Client: What surface does this nanobody cover on its target, the DUF4376 domain-containing protein?

Consultant: A largely helical patch, along with neighboring loops and a bit of strand. The structures and binding effects we discuss are inferred by computation, and none is measured.

Client: The target sequence is MSVTDKSLTNEEIRARYFQRDLPIDRHGNFMERIGAQDQGRTGFCALLHYHLIEGMSDKEALARMKLYEMSEIEANFTLKRTKEFIANVLEIDLDEIRGNLKSTARYIYEDVQKMLLELDHRYEDERHGYIEFEGSHFQADESSRTILGQYIQADTAPEYWLDTLNTKHSPFTVDQCKALLGAIVARDQVLHSAMADNKRQIRELAEKRDYTGLKTLSESLGM

The starting nanobody is EVQLVESGGGLVQPGGSLRLSCAASGRGFSRLGMAWFRQAPGQEREFVAGIGGLDGSTLYADSVRGRFTNSRDNSKNTLYLQMNSLRAEDTAVYYCAAKYVLISYFNIDESKYRYWGQGTLVTVSS

Co-folded model of the target and the binder:
Amino acid sequence: MSVTDKSLTNEEIRARYFQRDLPIDRHGNFMERIGAQDQGRTGFCALLHYHLIEGMSDKEALARMKLYEMSEIEANFTLKRTKEFIANVLEIDLDEIRGNLKSTARYIYEDVQKMLLELDHRYEDERHGYIEFEGSHFQADESSRTILGQYIQADTAPEYWLDTLNTKHSPFTVDQCKALLGAIVARDQVLHSAMADNKRQIRELAEKRDYTGLKTLSESLGM
Amino acid sequence: EVQLVESGGGLVQPGGSLRLSCAASGRGFSRLGMAWFRQAPGQEREFVAGIGGLDGSTLYADSVRGRFTNSRDNSKNTLYLQMNSLRAEDTAVYYCAAKYVLISYFNIDESKYRYWGQGTLVTVSS
């Protein structure tokens, strides 16, 4: 840590730390930008600081460091330095906060990015899932979408169209191609709206630090 | 995080009926897309029936269509498979599988499901 660390007061460091735009190493020190690998560990350590401040126990913090394949010695040293940074630079009393925080507070900082990513994954899976059309189920993968579009653009009916049970649907008209692709796109819009609404709810609760609300929402979504 | 426990398997005569249950632990049961798979001795595991999630959509394998009915009770966090007109070829270990969804999902590909039960044995014989 060089010019940037020495030019900021502890109050300025605290303000930037809680805005999550401060590069902090695994010892809790403010640092200049470095390579992508070190930036990844810096991001982990910053997230760990937020979770400790919001009530994560030492046991939970150590378990989390093992997900990054830290040795027990390395993890204990990192935890010690993180707590020293919180106490001496951020001037936060972890024992006071932990006495006042409920266990649900830990989920907001641990899970927000994971929750947003999980919603993206569900959207992609479901938009490519089978779709019901005229009493049968059909593929809605990228290949099927492309081929349907080609028949529609060429104004040419395929000889048949296979459903997910490999039953041939013949004749299968250009109008049916349009209707099937239209149903797929309409479903995409519904799925996208559901994903966007859930993401907005997560972001709003996180901004307000409504930890109980985030836990309730996370559980209702199976996260 | 979700645990699935199947029950209701057993020995039954051809033409008979059984009802399998899959009890799910955890929250957000209505957000689960769920399916039954089965595996006969020496065979690959195959899709039997699915319920897609919030929209209640269903899919059945051709071999069971008209004989099996998949349903669920959100108040009891339980998925059911009503199996009627059982045949010797229905003999298998039946597995319950699930994944969380935004709205609805099912697939015949078992790799698409995250949570699995231990299975329950159904034997159809004289």

How do they meet?

Consultant: Both chains are numbered sequentially, with no antibody scheme. The binder's CDR3 lies across target residues R122 to Y130 and reaches the helix bearing L191 and M195. CDR2 sits by the target's H137, and CDR1 by its E219. Every change is to the binder, and each candidate is compared with the baseline, the best design so far.

Client: What does N107F do? In CDR3, N107 rests against the target's Y130 and hydrogen-bonds to it.

Consultant: It is predicted to bind worse. F107 lies against target H128 and G129 instead. Binder T58 loses its backbone hydrogen bond to H137, and binder Y105 leaves D125 and G129. Phenylalanine cannot replace the amide's hydrogen bond, and its bulk probably displaces the loop.

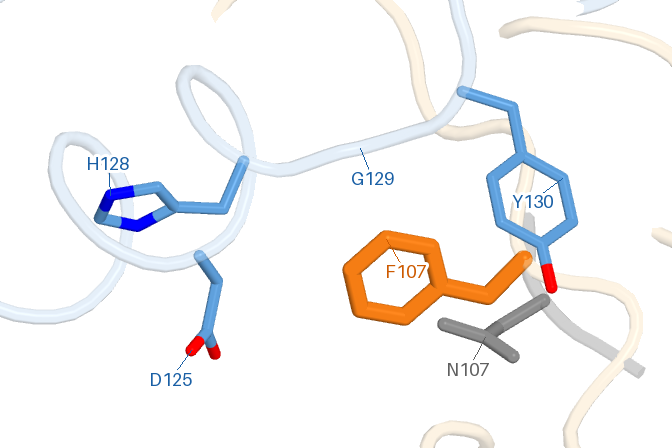
N107F near target D125, H128, G129 and Y130, with the old side chain gray, the new one orange and target residues blue. The close-ups each come from a single predicted structure, whose polar contacts are dashed; some don't hold up in repeat predictions, and the text doesn't count them.

Client: And S104N+F106S, both in CDR3? S104 has a backbone hydrogen bond to target E126, while F106 leans on Y130 and H137.

Consultant: That pair gives a predicted loss. Neither new residue keeps a steady hold on the target. Binder K112 gains a salt bridge to D125, but several contacts elsewhere go, including binder L59's with Y130. The loop seems to resettle, and either change could be responsible.

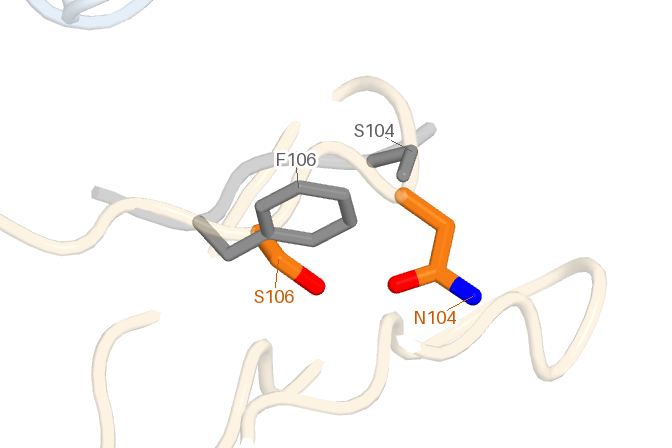
S104N+F106S, with the old binder laid onto the new pose and no target residue near enough to draw.

Client: What about S104E alone, at that same link to the target's E126?

Consultant: Predicted affinity is far lower, and no reliable binding arrangement emerges. Glutamate would put a negative charge beside E126, and it may also be too long for the space serine occupies.

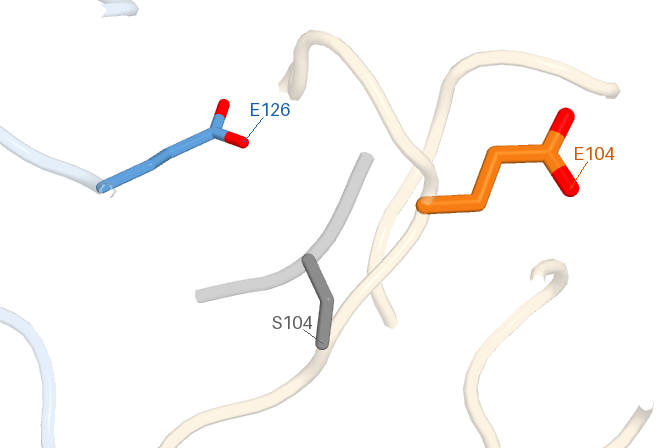
S104E beside target E126.

Client: Take V101N+I108Y. In CDR3, V101 touches target E126 and I108 touches Y130.

Consultant: Together they are expected to hurt badly. The complex is too uncertain to read contacts from. A polar amide at 101 or a bulky ring at 108 could unsettle the loop, but the two effects cannot be separated.

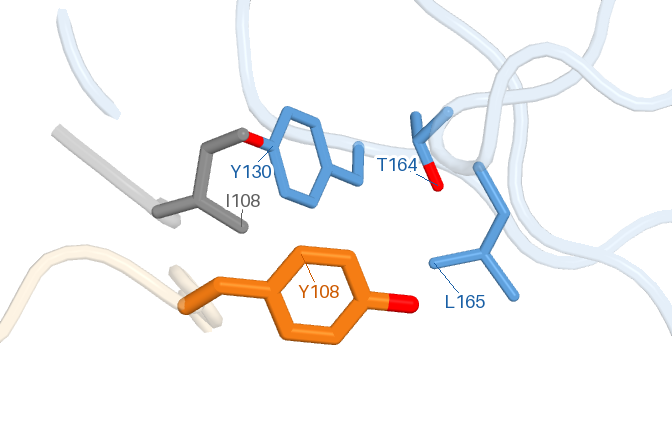
I108Y near target Y130, T164 and L165.

Client: How about R31L+L59F? R31 in CDR1 only grazes target N198, S220 and L221, and L59 in CDR2 sits against Y130 and H137.

Consultant: This is a predicted gain, and it becomes the baseline. L31 settles against L221, while F59 keeps Y130 and H137 and adds target L165. Leucine makes a natural nonpolar partner for L221, and the larger ring spans more surface. Either or both may supply the benefit.

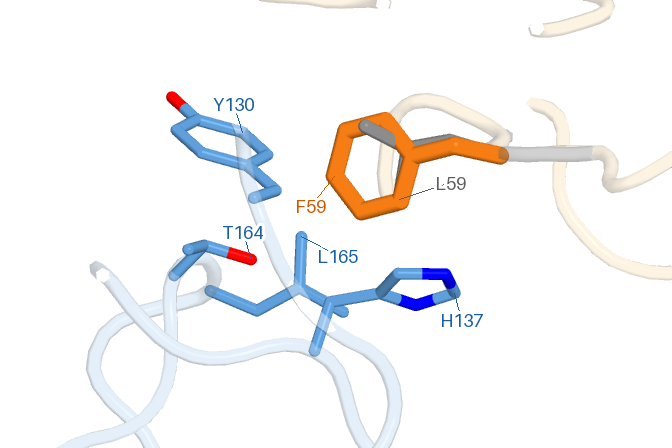
L59F among target Y130, H137, T164 and L165.

Client: Then L31R+I103G? L31 contacts target L221. I103, in CDR3, lies against L191 and A194 and has a backbone hydrogen bond to E126.

Consultant: The candidate is predicted to bind much worse, with no dependable placement on the target. Glycine removes a hydrophobic side chain and loosens the backbone, which could cost the loop an anchor. Arginine's return may also undo the fit with L221, so neither takes sole blame.

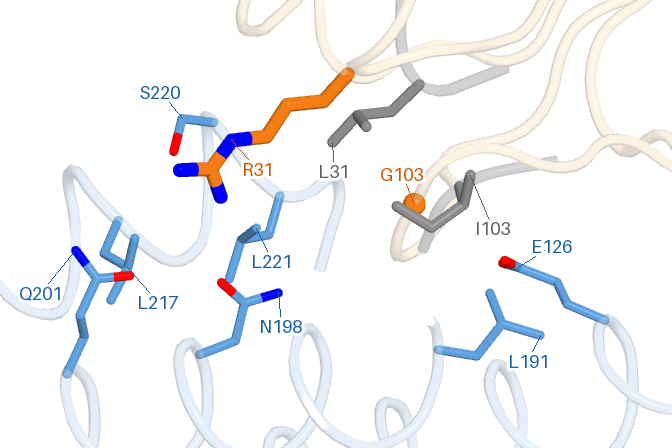
L31R+I103G with target E126, L191, N198, Q201, L217, S220 and L221.

Client: What happens with Y100R+Y105W in CDR3? Y100 meets target R122 and G222, and Y105 covers D125, E126 and G129.

Consultant: Predicted affinity is lower. R100 keeps both neighbors and hydrogen-bonds to the G222 backbone, but brings positive charge close to R122. W105 retains only E126, and other contacts shift in both directions. Charge repulsion and a poorer ring fit are both plausible costs.

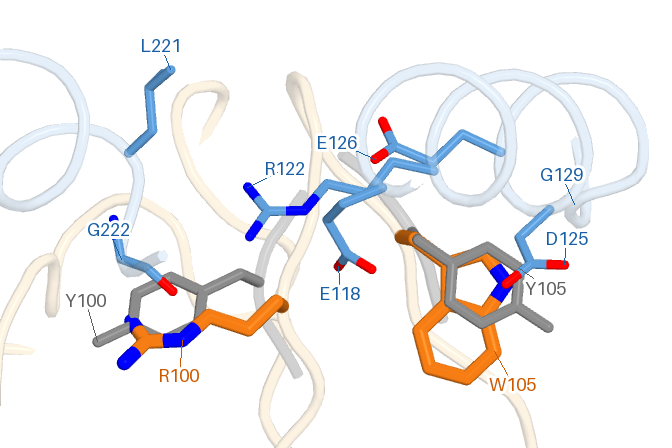
Y100R+Y105W with target E118, R122, D125, E126, G129, L221 and G222.

Client: And L31T+T58S? L31 rests on target L221, and T58 in CDR2 just brushes H137 in this baseline.

Consultant: The result is a large predicted loss. T31 gives up L221 and only skims S220, while S58 stays marginal at H137. Binder F106 and I108 actually gain contacts with Y130. Losing the leucine pairing may matter, but the contacts do not explain so steep a drop.

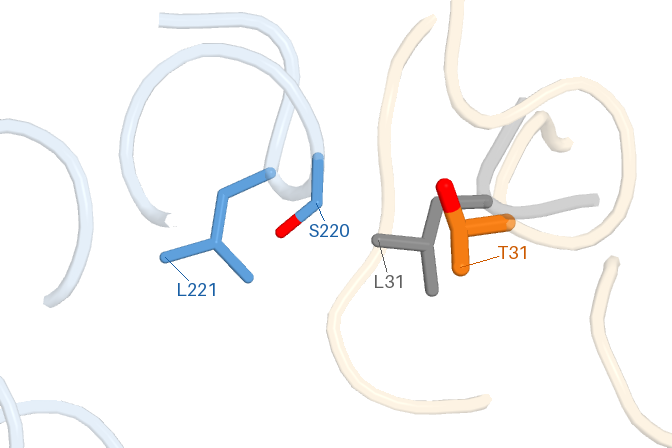
L31T near target S220 and L221.

Client: Consider F59D+N107K. F59 spans target Y130, H137 and L165, and N107 lies against Y130.

Consultant: These are expected to hurt severely, leaving no trustworthy model of the complex. Aspartate replaces a broad nonpolar face with a charge that is costly to bury, and lysine adds length and charge near Y130. Either might disrupt that patch.

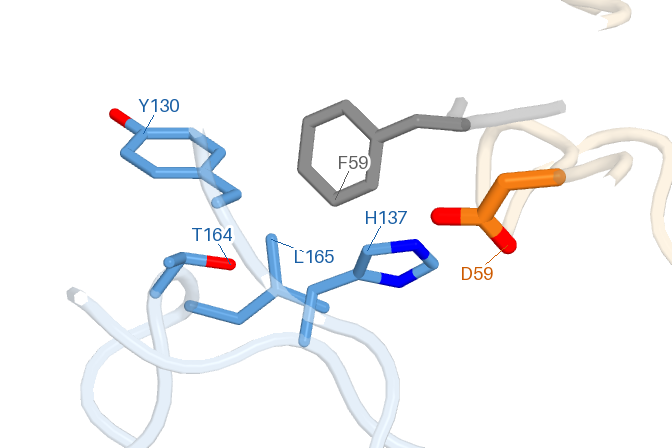
F59D among target Y130, H137, T164 and L165.

Client: What of S104K? The serine's backbone still hydrogen-bonds to target E126.

Consultant: It is predicted to bind far worse, and the binder finds no convincing position. Lysine might seem a good partner for E126, yet both charges fare badly here, and asparagine was part of a predicted loss too. That suggests the site needs serine's small size or its influence on loop shape.

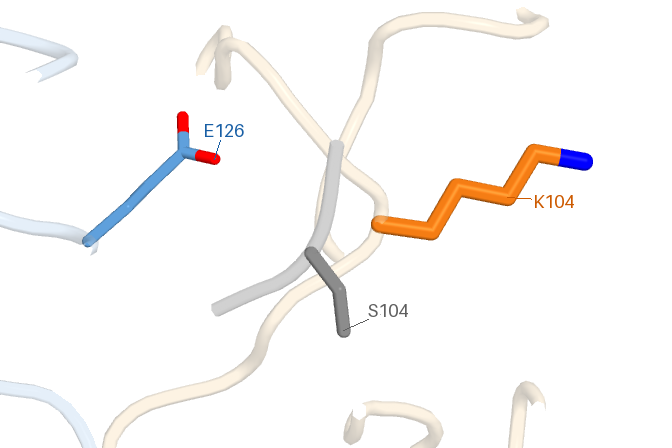
S104K near target E126, with the variant laid onto the earlier design's pose.

Client: How does I108K fare? In this baseline, I108 hardly reaches target Y130.

Consultant: It is expected to help, and it joins the baseline. K108 lies along Y130, forms a backbone hydrogen bond with it, and also hydrogen-bonds to the backbone of target T164. A long, flexible side chain with a donor at its tip apparently reaches a partner isoleucine cannot. As the only change, it earns the credit.

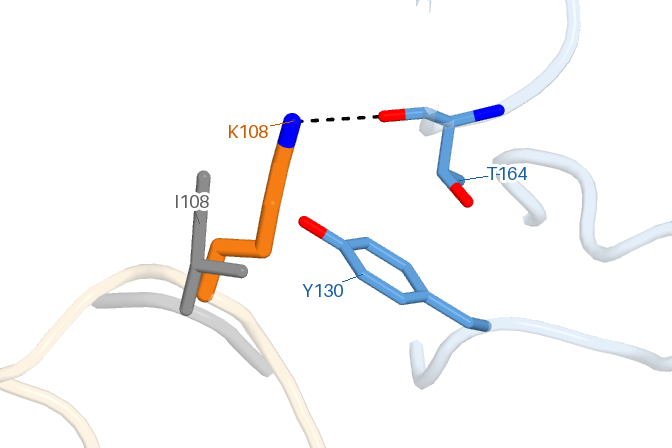
I108K beside target Y130 and T164.

Client: And L31Y+N107S? L31 sits against target L221, and N107 now both touches and hydrogen-bonds to Y130.

Consultant: Predicted affinity falls sharply. Y31 still meets L221, but S107 scarcely reaches Y130, and binder K108 loses its backbone hydrogen bond there. The shorter serine may weaken this stretch of loop, though a cost from the bulkier tyrosine cannot be excluded.

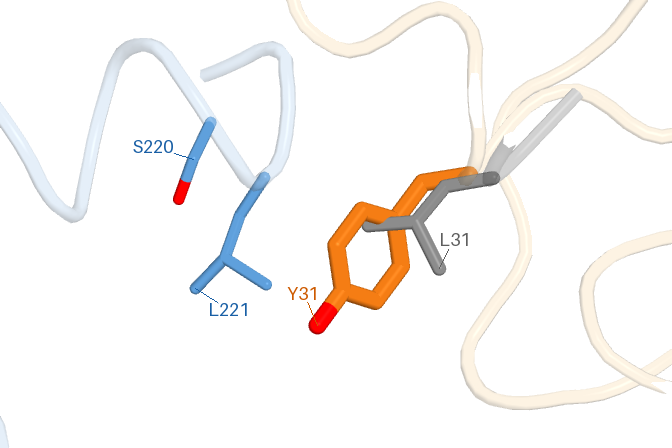
L31Y near target S220 and L221.

Client: What about F106L+K108R? F106 leans on target Y130 and H137, while K108 engages Y130 and the T164 backbone.

Consultant: Predicted affinity is higher, so both changes carry forward. L106 trades the ring's contacts for a hydrogen bond between its backbone and that of Y130. R108 lies against Y130 and hydrogen-bonds to it and to the T164 backbone. Elsewhere, binder F59 reaches T164, R65 meets L165, and K112 rests on D125. A smaller side chain at 106 and arginine's extra donors may together seat the loop more closely.

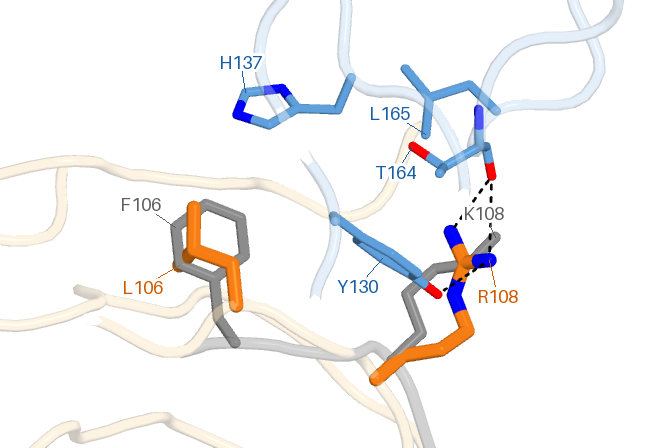
F106L+K108R with target Y130, H137, T164 and L165.

Client: Suppose we take L102F+N107Y. L102 in CDR3 nestles among target R122, Y123, E126 and M195, with a backbone hydrogen bond to E126. N107 touches Y130.

Consultant: That brings a heavy predicted loss and no credible bound arrangement. The space around L102 may be too snug for a ring. However, a ring at 107 was already expected to hurt with N107F, so this does not isolate position 102.

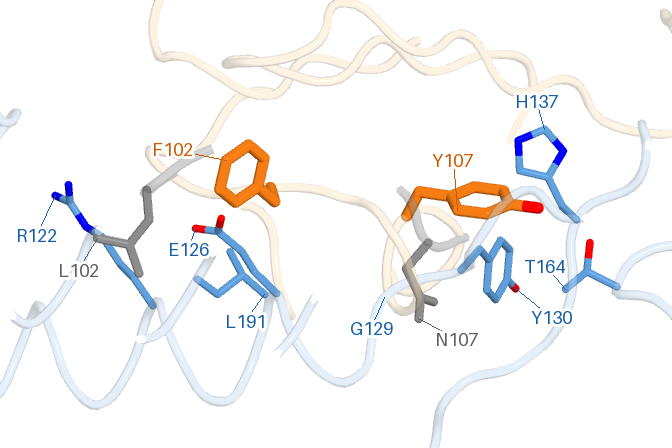
L102F+N107Y laid onto the earlier design's pose, with target R122, E126, G129, Y130, H137, T164 and L191.

Client: And L106S+R108I? L106 bonds to target Y130 through its backbone, and R108 hydrogen-bonds to Y130 and T164.

Consultant: This one is predicted to bind worse. S106 keeps the backbone bond and touches Y130, but I108 touches Y130 without any hydrogen bonds. Binder F59 loses Y130 and T164, and T58 loses its bond to H137. Removing the donor at 108 fits the lesson of I108K, although serine may contribute.

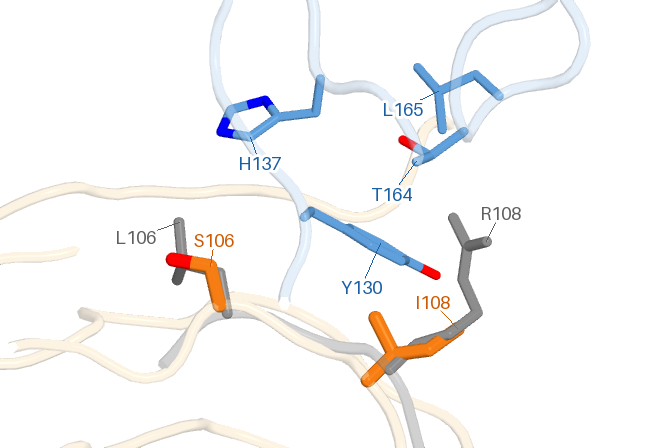
L106S+R108I with target Y130, H137, T164 and L165.

Client: What does G28K+K112R do? G28 in CDR1 is just within reach of target S220. K112 in CDR3 lies against D125 and forms a salt bridge with it.

Consultant: Predicted affinity is about the same, so the baseline stays. K28 touches S220, R112 preserves the salt bridge, and binder I103 slips off A194. Either basic residue seems able to pair with D125, and the added contact brings no evident net benefit.

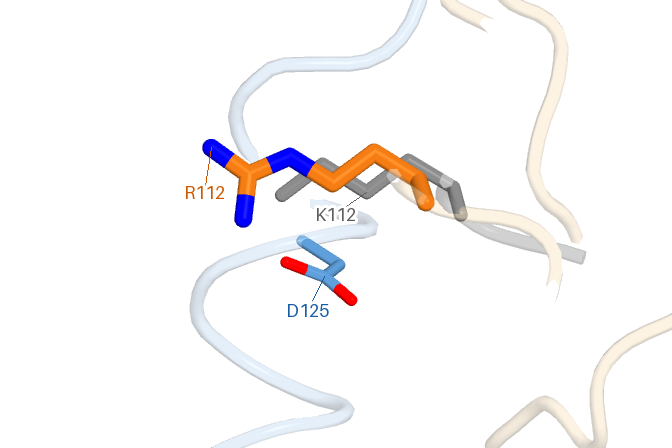
K112R beside target D125.

Client: Which design comes out best overall?

Consultant: The one carrying R31L+L59F+F106L+I108R. It is predicted to bind far better than the start, with a confidently modelled interface. Its sequence is EVQLVESGGGLVQPGGSLRLSCAASGRGFSLLGMAWFRQAPGQEREFVAGIGGLDGSTFYADSVRGRFTNSRDNSKNTLYLQMNSLRAEDTAVYYCAAKYVLISYLNRDESKYRYWGQGTLVTVSS

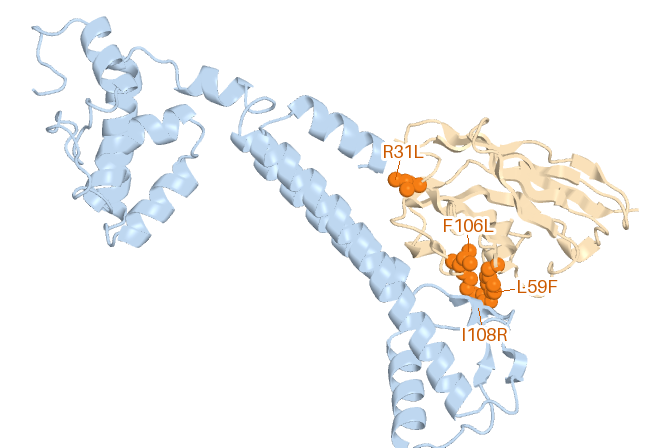
The whole final complex, target pale blue and binder pale orange, with side chains that differ from the start as orange spheres.

Client: So what does this target want from a binder?

Consultant: The predictions favor a CDR3 whose backbone at 102 to 104 hydrogen-bonds to target E126, with aliphatic L102 and I103 against the helices and a small serine at 104. Around target Y130, they favor asparagine at binder position 107 and a long, basic donor at 108 that reaches the T164 backbone. Leucine at 106, phenylalanine at 59 and leucine at 31 facing target L221 also belong to the favored design, though each arrived with another change. Basic binder residues pair with the target's acids: R27 with E219, K99 and K112 with D125, and R114 with E118.

The predictions most clearly disfavor a long, charged side chain at 104 and phenylalanine at 107. With less certainty, since these come from paired changes, they argue against other replacements at 107, charge at 59, a positive residue at 100 beside target R122, and enlarging L102 or stripping away I103.